Mutating an antibody Fv against a GIY-YIG nuclease family protein

The starting design was an antibody Fv, a pair of heavy chain (HC) and light chain (LC) variable domains, set against a GIY-YIG nuclease family protein from Eubacteriales, possibly just one domain of it. All structures and outcomes here were computed, so every effect on binding is a prediction.

Target sequence: MAYIYKIVNKINNKVYIGQTTDTVEKRFQEHIAESLRNRSKNRPLYKAFLKYGIENFYIEAIETLPADTATLQQREIFWIAFYKSFCGDSDS

Starting design: VH: QVQLQQSGAELSKPGASVKMSCKASGYTSTYYYIHWIKQRPGQGLEWIGYIIPRIGLAEYNQNFKDKATLTADKSSSTAYMELSSLTSEDSAVYYCARRNYVGLYWGQGTTLTVSS VL: DIQLTQSPSSLAVSAGDNVTMSCKSSQSLFDPDINKDFLAWYQQKPGQSPKLLIYWATNRESGVPDRFTGSGSGTDFTLTISRVQVEDLAIYYCHQREEGTTFGGGTKLEIK

Structure prediction before any mutation:
Amino acid sequence: MAYIYKIVNKINNKVYIGQTTDTVEKRFQEHIAESLRNRSKNRPLYKAFLKYGIENFYIEAIETLPADTATLQQREIFWIAFYKSFCGDSDS
Amino acid sequence: QVQLQQSGAELSKPGASVKMSCKASGYTSTYYYIHWIKQRPGQGLEWIGYIIPRIGLAEYNQNFKDKATLTADKSSSTAYMELSSLTSEDSAVYYCARRNYVGLYWGQGTTLTVSS
Amino acid sequence: DIQLTQSPSSLAVSAGDNVTMSCKSSQSLFDPDINKDFLAWYQQKPGQSPKLLIYWATNRESGVPDRFTGSGSGTDFTLTISRVQVEDLAIYYCHQREEGTTFGGGTKLEIK
Repeated sequence: MAYIYKIVNKINNKVYIGQTTDTVEKRFQEHIAESLRNRSKNRPLYKAFLKYGIENFYIEAIETLPADTATLQQREIFWIAFYKSFCGDSDS
Repeated sequence: QVQLQQSGAELSKPGASVKMSCKASGYTSTYYYIHWIKQRPGQGLEWIGYIIPRIGLAEYNQNFKDKATLTADKSSSTAYMELSSLTSEDSAVYYCARRNYVGLYWGQGTTLTVSS
Repeated sequence: DIQLTQSPSSLAVSAGDNVTMSCKSSQSLFDPDINKDFLAWYQQKPGQSPKLLIYWATNRESGVPDRFTGSGSGTDFTLTISRVQVEDLAIYYCHQREEGTTFGGGTKLEIK
């Protein structure tokens, strides 16, 4: 099984959408570790981790589906658009 | 409310190493940073680095990469800082600090005195 | 890296005076996503650890007297203490976390 998840910044309410075949908690730890790597520090989510503090973020599965690449991509695009329309032009 | 309790004062000789602790209580978050800051007598605040205790990963100010080692007990709320190859320049108060969403909240400090 | 320059480095005043001190940043600390500046002020009394006074440039921390006022935005920030009390003897630091963690050099306030 695979997941579409959101990572939410509790300070500015921005939502970051992603997908994983791991548990969402394992994926969250991977993001946190990656945020300390020089090659990744300029990515919007990782800059936000450092600026706002990781204690102000949470991850949540928003959809569970079979691990099919085309379906995962389609559902990820849907959720990005959903949160974009809900929160205006918020970062994905 | 989060509280930080630091280990007691240290008296050390040049060339030795020292390890001090910072125990957090009242935490509700799984992931957080613990910052370490140095203050020499009559001088300002120098950021040493931080550790994320849950994952055991640290980032350092370049000036402290060869001086300080940050560790933590992943199953507890205790962070550690080890200072190596001590000199008189290492005599200072060392603070640990945790931030919430608005600012830093500081431990009481650990005084290190390095004397011959 | 963002640098913070505090001025003056020290000042001495009489109890009851009003004082103003400055913190200038090499880069803007303003965050349009929350409409706040990522600038804090700390008070360090002799022999004590620093304590948070002001966060987001203008917001007083709980328990801080209203005679402490933070102002400014972008790169220029001010801490004002009205009717200075003897217990306000301290070093005052500004602190930013828009990018990394940086402290100003401090302003030492003495009471004549």

Numbering runs sequentially along each chain and follows no antibody scheme. Binder residues carry HC or LC, and residues without a prefix belong to the target.

The heavy chain lay along a target helix and a nearby loop. In CDR-H1, HC Y31 hydrogen bonded to E25 and Q29 and packed against both, as well as F28, I32 and I54. HC Y33 bonded to the backbone of F49 and rested on G53 and I54. In CDR-H2, HC I52 met L36 and I54, HC I55 met I32, HC L57 met A33, and HC E59 formed a salt bridge with K41. HC Y101 in CDR-H3 leaned on I11.

The light chain gathered around K51, on another helix. LC D31 in CDR-L1 and LC E98 in CDR-L3 both formed salt bridges with it, and LC D31 also hydrogen bonded to Y52. Elsewhere in CDR-L1, LC F38 covered K51 and Y52, LC D33 paired with K14, and LC I34 lay against I11 and N12.

Candidate 1. LC N59D + LC E98Y ranked level with the starting design, which remained the current lead. LC position 59, in CDR-L2, made no lasting target contact with either side chain. The tyrosine at LC 98 gave up the salt bridge to K51 but still packed against it. A ring can lie along a lysine's hydrocarbon stem, which may have offset the lost charge pairing.

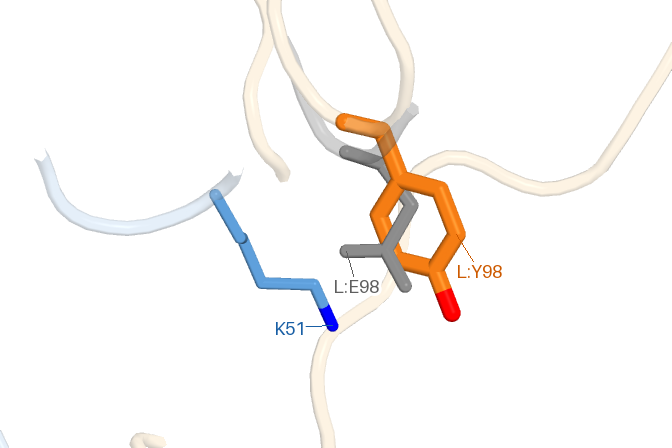
LC E98Y beside target K51, with the old side chain in gray, the new one in orange and the target in blue. In every panel, a dashed line is a polar contact in that particular model; the text follows the consensus of the predictions, so the two can differ.

Candidate 2. HC S29E + HC Y31I was predicted to bind much more weakly and was dropped. HC S29 had only grazed E55, and the glutamate found no steady partner. Isoleucine at HC 31 kept I32 and I54 but lost E25, F28 and Q29, including the hydrogen bonds, while HC L57 picked up L36. The shorter, nonpolar side chain at HC 31 is the likelier cause, though it was not tested alone.

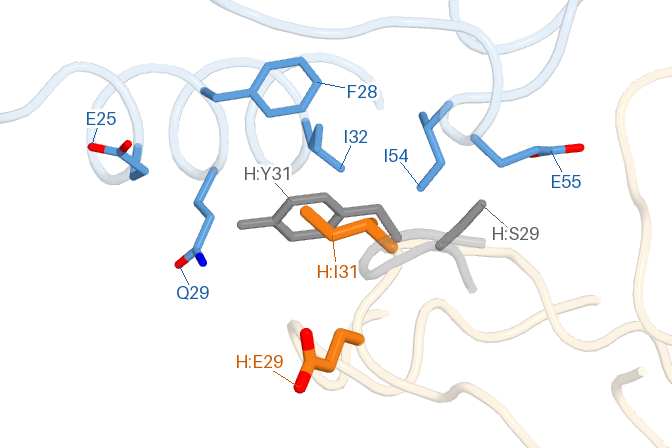
HC Y31I and HC S29E with target E25, F28, Q29, I32, I54 and E55.

Candidate 3. HC N100E + HC Y101T + LC R97L + LC E98Y came out ahead in the prediction, and all four mutations passed into the current lead. In CDR-H3, HC 100 skimmed E55 before and after, while threonine at HC 101 traded packing on I11 for light touches on I11, Y52, E55 and N56. In CDR-L3, LC Y98 again packed on K51 without a salt bridge, and LC 97 stayed at that lysine's fringe. Removing an arginine near K51 may have eased repulsion, but the contacts do not clearly explain the gain.

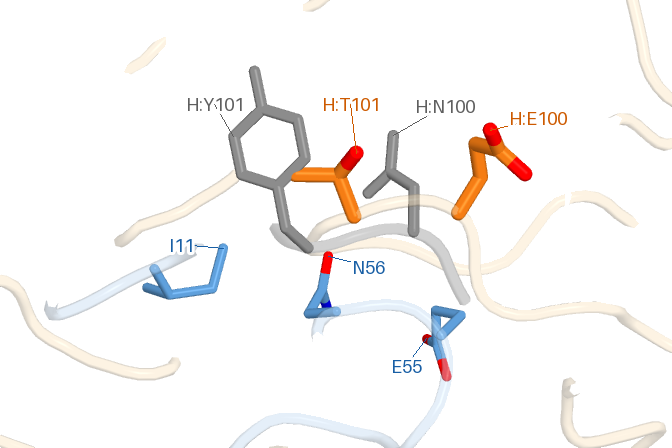
HC Y101T and HC N100E near target I11, E55 and N56.

Candidate 4. HC Y31T + HC Y33E + LC D31L + LC F38L gave a large predicted loss and was discarded. The complex could not be modelled reliably, so the new contacts are unknown. The mutations removed both CDR-H1 rings that lay on I54, along with the charge and the ring that CDR-L1 presented to K51 and Y52. Both sides of the interface probably suffered.

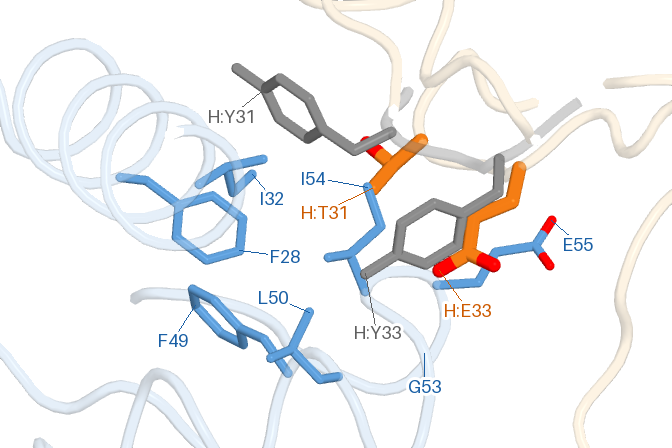
HC Y31T and HC Y33E with target F28, I32, F49, L50 and G53 to E55.

Candidate 5. With HC R54S + HC I55L + HC T101G + LC L97V, predicted binding was essentially unchanged, and the current lead stood. Leucine at HC 55 packed on Q29 and I32, as isoleucine did in the current lead. Serine at HC 54 lost a faint touch on Q29, glycine at HC 101 still brushed E55 and N56, and valine at LC 97 still brushed K51. HC R99 gained a bond to the L50 backbone and LC D33 packed on K14, while HC I52 left L36. These small exchanges may have cancelled out.

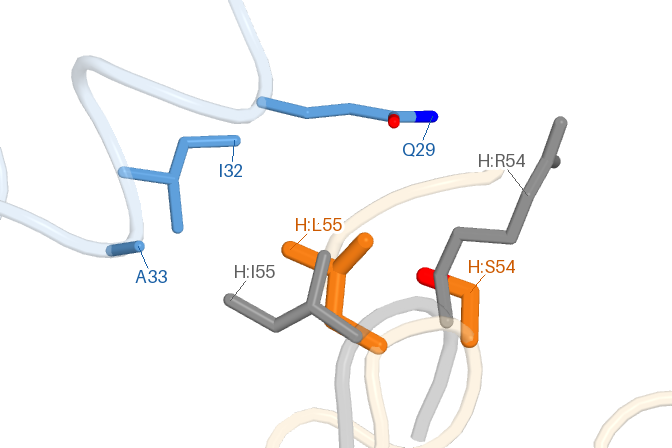
HC I55L and HC R54S beside target Q29, I32 and A33.

Candidate 6. HC Y31I + HC E59Y + HC R99E + LC I34F ranked far worse and was not kept. No dependable binding arrangement emerged. Besides losing the HC Y31 ring, it replaced HC R99, a CDR-H3 residue bonded to the K51 backbone, with an acid that cannot donate such a bond. It also put bulky rings where LC I34 had met I11 and N12 and where HC E59, in the current lead, only grazed L36. The blame cannot be divided among them.

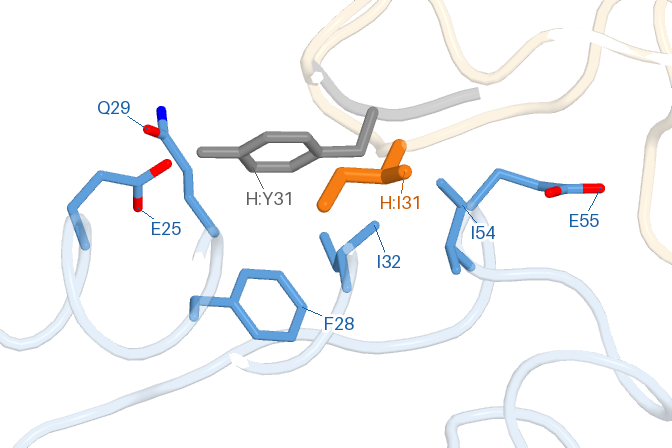
HC Y31I, with the variant laid onto the earlier design's pose, near target E25, F28, Q29, I32, I54 and E55.

Candidate 7. HC Y31R + HC Y32D + HC R54G + LC D31N fell far behind in the prediction and was set aside. Its placement on the target was uncertain. HC Y32 had been marginal, at the edge of I54 and E55, as had HC R54 near Q29. Suspicion therefore falls more on the other mutations: arginine lacks tyrosine's broad aromatic face, and asparagine cannot form a salt bridge with K51.

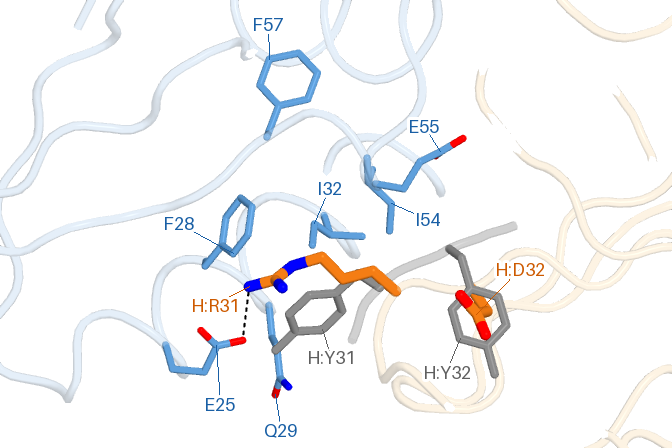
HC Y31R and HC Y32D with target E25, F28, Q29, I32, I54, E55 and F57.

Candidate 8. For HC Y31K + LC D31P, the predicted loss was large, and the current lead was retained. Again there was no trustworthy model of the complex. Lysine might in principle pair with E25, but it is a poor substitute for a ring against F28, I32 and I54. Proline offers neither the charge for K51 nor a side-chain hydrogen bond for Y52, and it may also have bent CDR-L1.

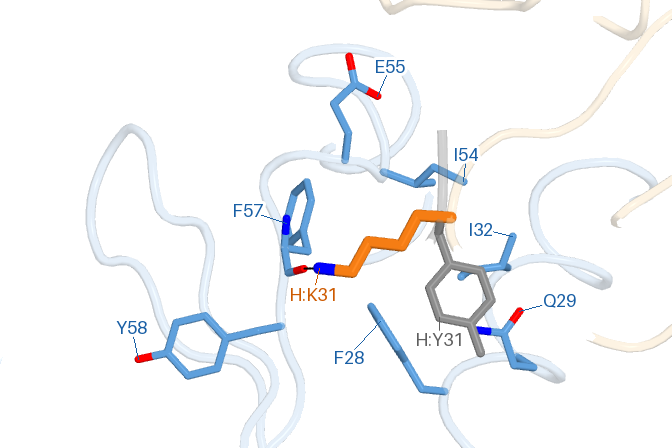
HC Y31K with target F28, Q29, I32, I54, E55, F57 and Y58.

Candidate 9. HC Y31K + HC Y33T + HC R99T + HC T101K was predicted to bind far more weakly and went no further. It could not be placed with confidence. Both CDR-H1 tyrosines that covered I54 were gone, threonine was probably too short to reach the K51 backbone from HC 99, and a long lysine replaced the lightly engaged HC T101. With the light chain untouched, the result suggests that its contacts could not make up for these changes.

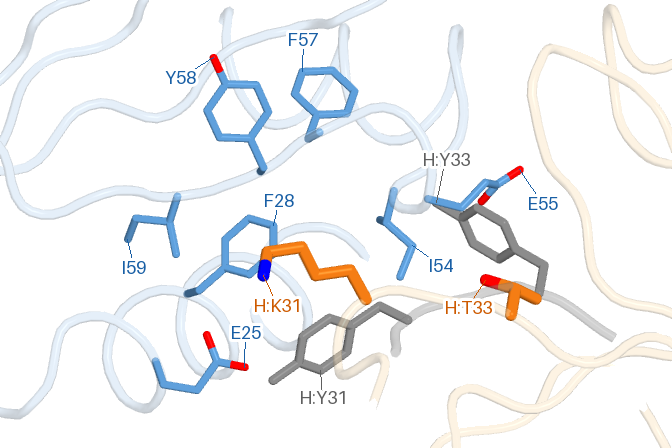
HC Y31K and HC Y33T with target E25, F28, I54, E55, F57, Y58 and I59.

Candidate 10. HC Y32T + HC Y33F + HC R54E + LC F38Y ranked worse and was not adopted. Phenylalanine at HC 33 kept G53 and I54 and added L50, but without a hydroxyl it lost the bond to the F49 backbone. HC T32 fell out of contact, HC E54 still just reached Q29, and LC Y38 preserved the packing on K51 and Y52. HC R99 gained a bond to the L50 backbone, but HC I52 lost L36 and I54, and HC Y31 stopped packing on E25. The missing hydroxyl and looser packing plausibly both contributed.

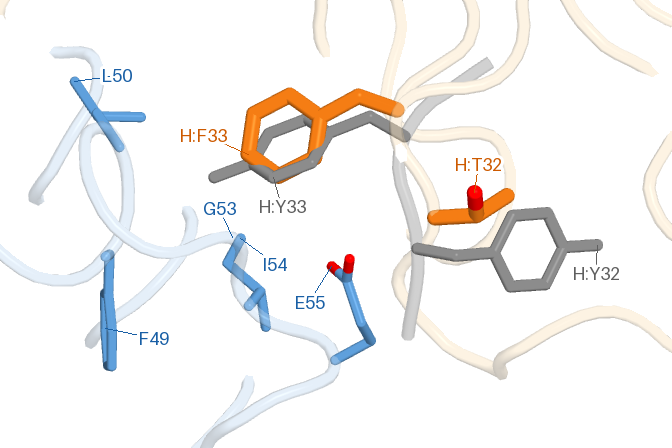
HC Y33F and HC Y32T beside target F49, L50, G53, I54 and E55.

Candidate 11. HC Y31R + HC I55F + HC R99Y + LC D33Y brought a steep predicted loss, leaving the current lead in place. The modelling produced no convincing complex. The mutations removed the HC Y31 ring, the arginine bonded to the K51 backbone and the acid paired with K14. They also put a large ring where HC I55 had fitted against Q29 and I32. Any of these could have been costly.

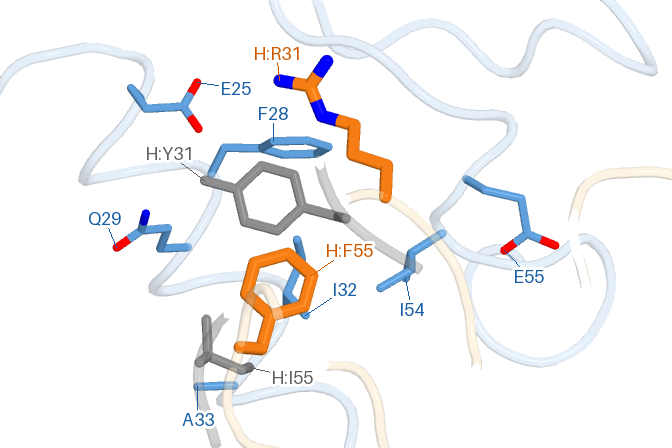
HC Y31R and HC I55F, with the variant laid onto the earlier design's pose, near target E25, F28, Q29, I32, A33, I54 and E55.

Candidate 12. HC S29D + LC Y98R came out behind in the prediction and was rejected. Aspartate at HC 29 lost the serine's slight touch on E55. Arginine at LC 98 replaced the packing on K51 with a positive charge close to that lysine. Repulsion is the likely explanation, since both glutamate and tyrosine had been accommodated there. HC I52 also lost L36. New contacts from HC Y33 to the I54 backbone, HC R54 to E25 and HC T101 to N56 did not compensate.

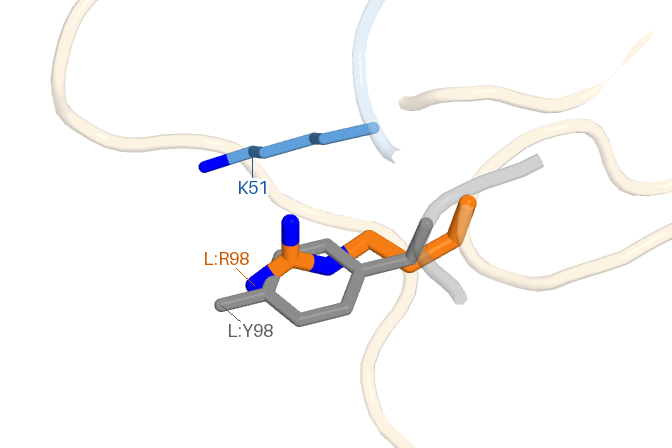
LC Y98R next to target K51.

Candidate 13. HC I55L + HC G103V was predicted to bind more tightly and became the current lead, with both mutations carried forward. Leucine kept the packing on Q29 and I32, and HC 103 in CDR-H3 had no steady target contact as either glycine or valine. The new contacts lay elsewhere in that loop: HC R99 bonded to the L50 backbone, and the HC T101 backbone bonded to E55. Valine may have steadied the loop, but neither mutation was isolated, and HC I55L had also appeared in the neutral candidate 5.

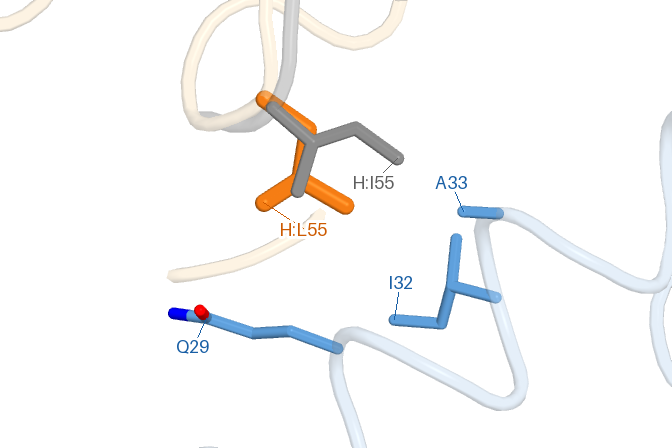
HC I55L against target Q29, I32 and A33.

Candidate 14. HC Y33S + HC L55Q + HC E59Y + LC F38Y ranked far below the current lead and was abandoned. Its position on the target was unresolved. In the current lead, HC Y33 bonded to the backbones of F49 and I54, and HC E59 paired with K41. Serine has a hydroxyl but lacks tyrosine's reach, glutamine put a polar group where leucine had met I32, and tyrosine at HC 59 removed the charge. LC F38Y seems the least suspect, having kept its contacts in candidate 10.

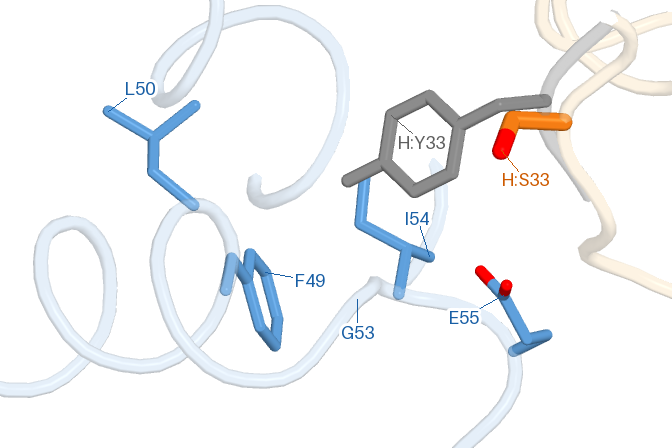
HC Y33S with target F49, L50, G53, I54 and E55.

Candidate 15. HC Y31F + HC I52L + LC D31G + LC Y98W was a large predicted loss and was not pursued. Phenylalanine at HC 31 still packed on F28, Q29, I32 and I54, but lost its hydrogen bonds and all contact with E25. Glycine at LC 31 let go of K51 and Y52. Meanwhile HC L52 added L36 to its contact with I54, LC W98 stayed on K51, and HC R99 gained packing on G53. With so much packing preserved, the lost polar contacts are the probable cause.

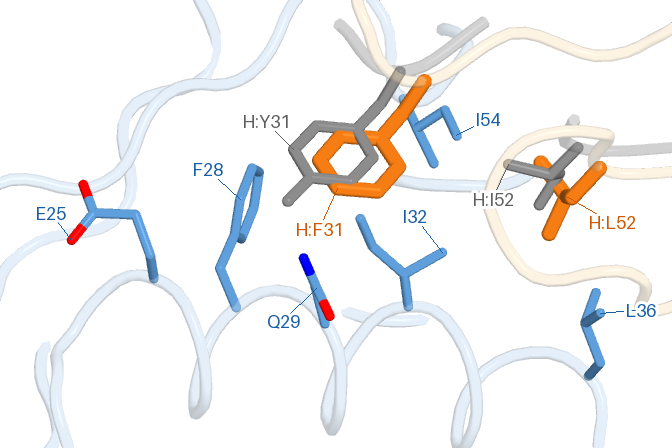
HC Y31F and HC I52L with target E25, F28, Q29, I32, L36 and I54.

Candidate 16. HC Y32N + HC Y33R + HC Y50F + HC L57T was predicted to bind much more weakly, so the current lead held. HC N32 gained packing and a hydrogen bond with E55. HC R33 packed on L50 and bonded to its backbone, but gave up the tyrosine's contacts with F49, G53 and I54. In CDR-H2, HC F50 lost faint touches on L36 and L50, and HC T57 kept L36 but not A33. The unmutated HC Y31 also lost E25 and its packing on Q29, suggesting that the changes displaced this neighbor.

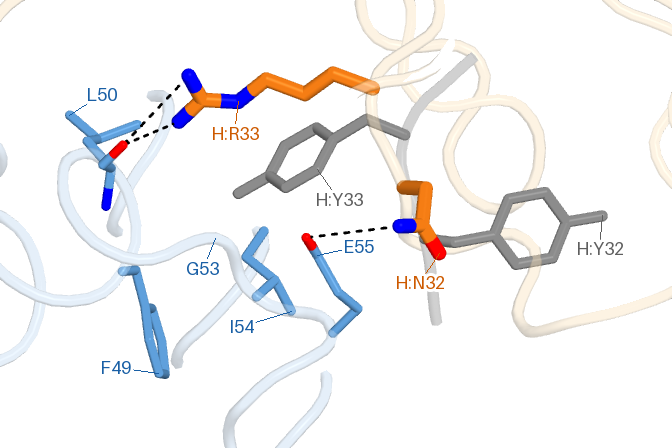
HC Y33R and HC Y32N beside target F49, L50, G53, I54 and E55.

Candidate 17. HC I52D + HC L55F finished far behind in the prediction and was discarded. The Fv adopted a different pose, in which both new side chains only skimmed A33. The old packing of HC 52 on I54 and of HC 55 on Q29 and I32 was gone. A charge against nonpolar I54 and a bulkier ring against the helix may together have made the original fit unfavorable.

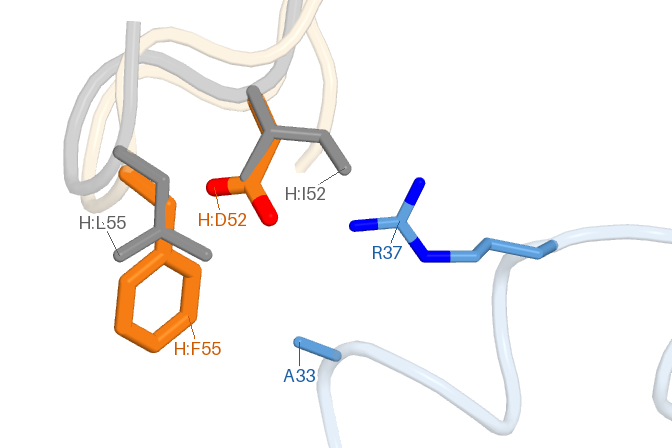
HC I52D and HC L55F, with the old binder laid onto the new pose, near target A33 and R37.

The best design overall was candidate 13, which carried HC I55L + HC N100E + HC Y101T + HC G103V + LC R97L + LC E98Y. It ranked better than the start, and its interface was predicted with confidence. In that model HC T101 also packed on I11 and hydrogen bonded to N56.

Final design: VH: QVQLQQSGAELSKPGASVKMSCKASGYTSTYYYIHWIKQRPGQGLEWIGYIIPRLGLAEYNQNFKDKATLTADKSSSTAYMELSSLTSEDSAVYYCARRETVVLYWGQGTTLTVSS VL: DIQLTQSPSSLAVSAGDNVTMSCKSSQSLFDPDINKDFLAWYQQKPGQSPKLLIYWATNRESGVPDRFTGSGSGTDFTLTISRVQVEDLAIYYCHQLYEGTTFGGGTKLEIK

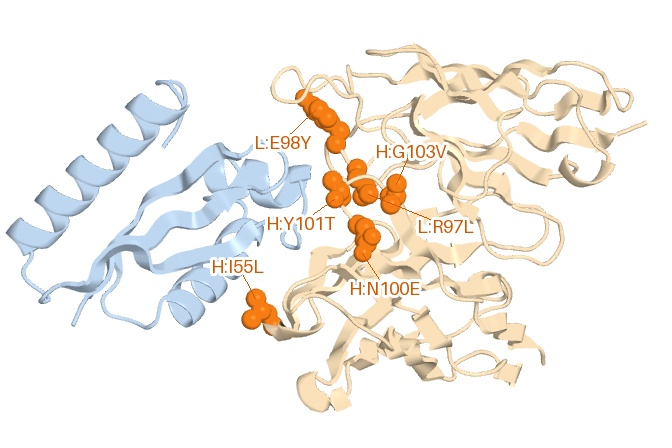
The whole final complex, with the target in pale blue, the binder in pale orange and the side chains that differ from the start as orange spheres.

For this target, the predictions favor tyrosine at HC 31 and HC 33. The first supplies a ring for F28, I32 and I54 and hydrogen bonds for E25 and Q29, while the second covers G53 and I54 and bonds to the target backbone. Every candidate that replaced either ranked worse, even with phenylalanine, although all carried other mutations too. Beside these, the models favor aliphatic side chains at HC 52, 55 and 57 for I54, I32, A33 and L36, and arginine at HC 99 for the backbone of L50 and K51.

Around K51 and Y52, the predictions favor aspartate at LC 31, a ring at LC 38, and tyrosine or glutamate at LC 98. The best model also kept acids at LC 33 and HC 59 for K14 and K41, and isoleucine at LC 34 for I11 and N12, though the evidence for each is thinner. The predictions argue against positive charge beside K51, against charge or extra bulk at HC 52 and HC 55, and against trading hydrogen bonds for packing at the central tyrosines. The predicted gains came from candidates that kept these anchors and changed the residues around them, especially in the CDR3 loops.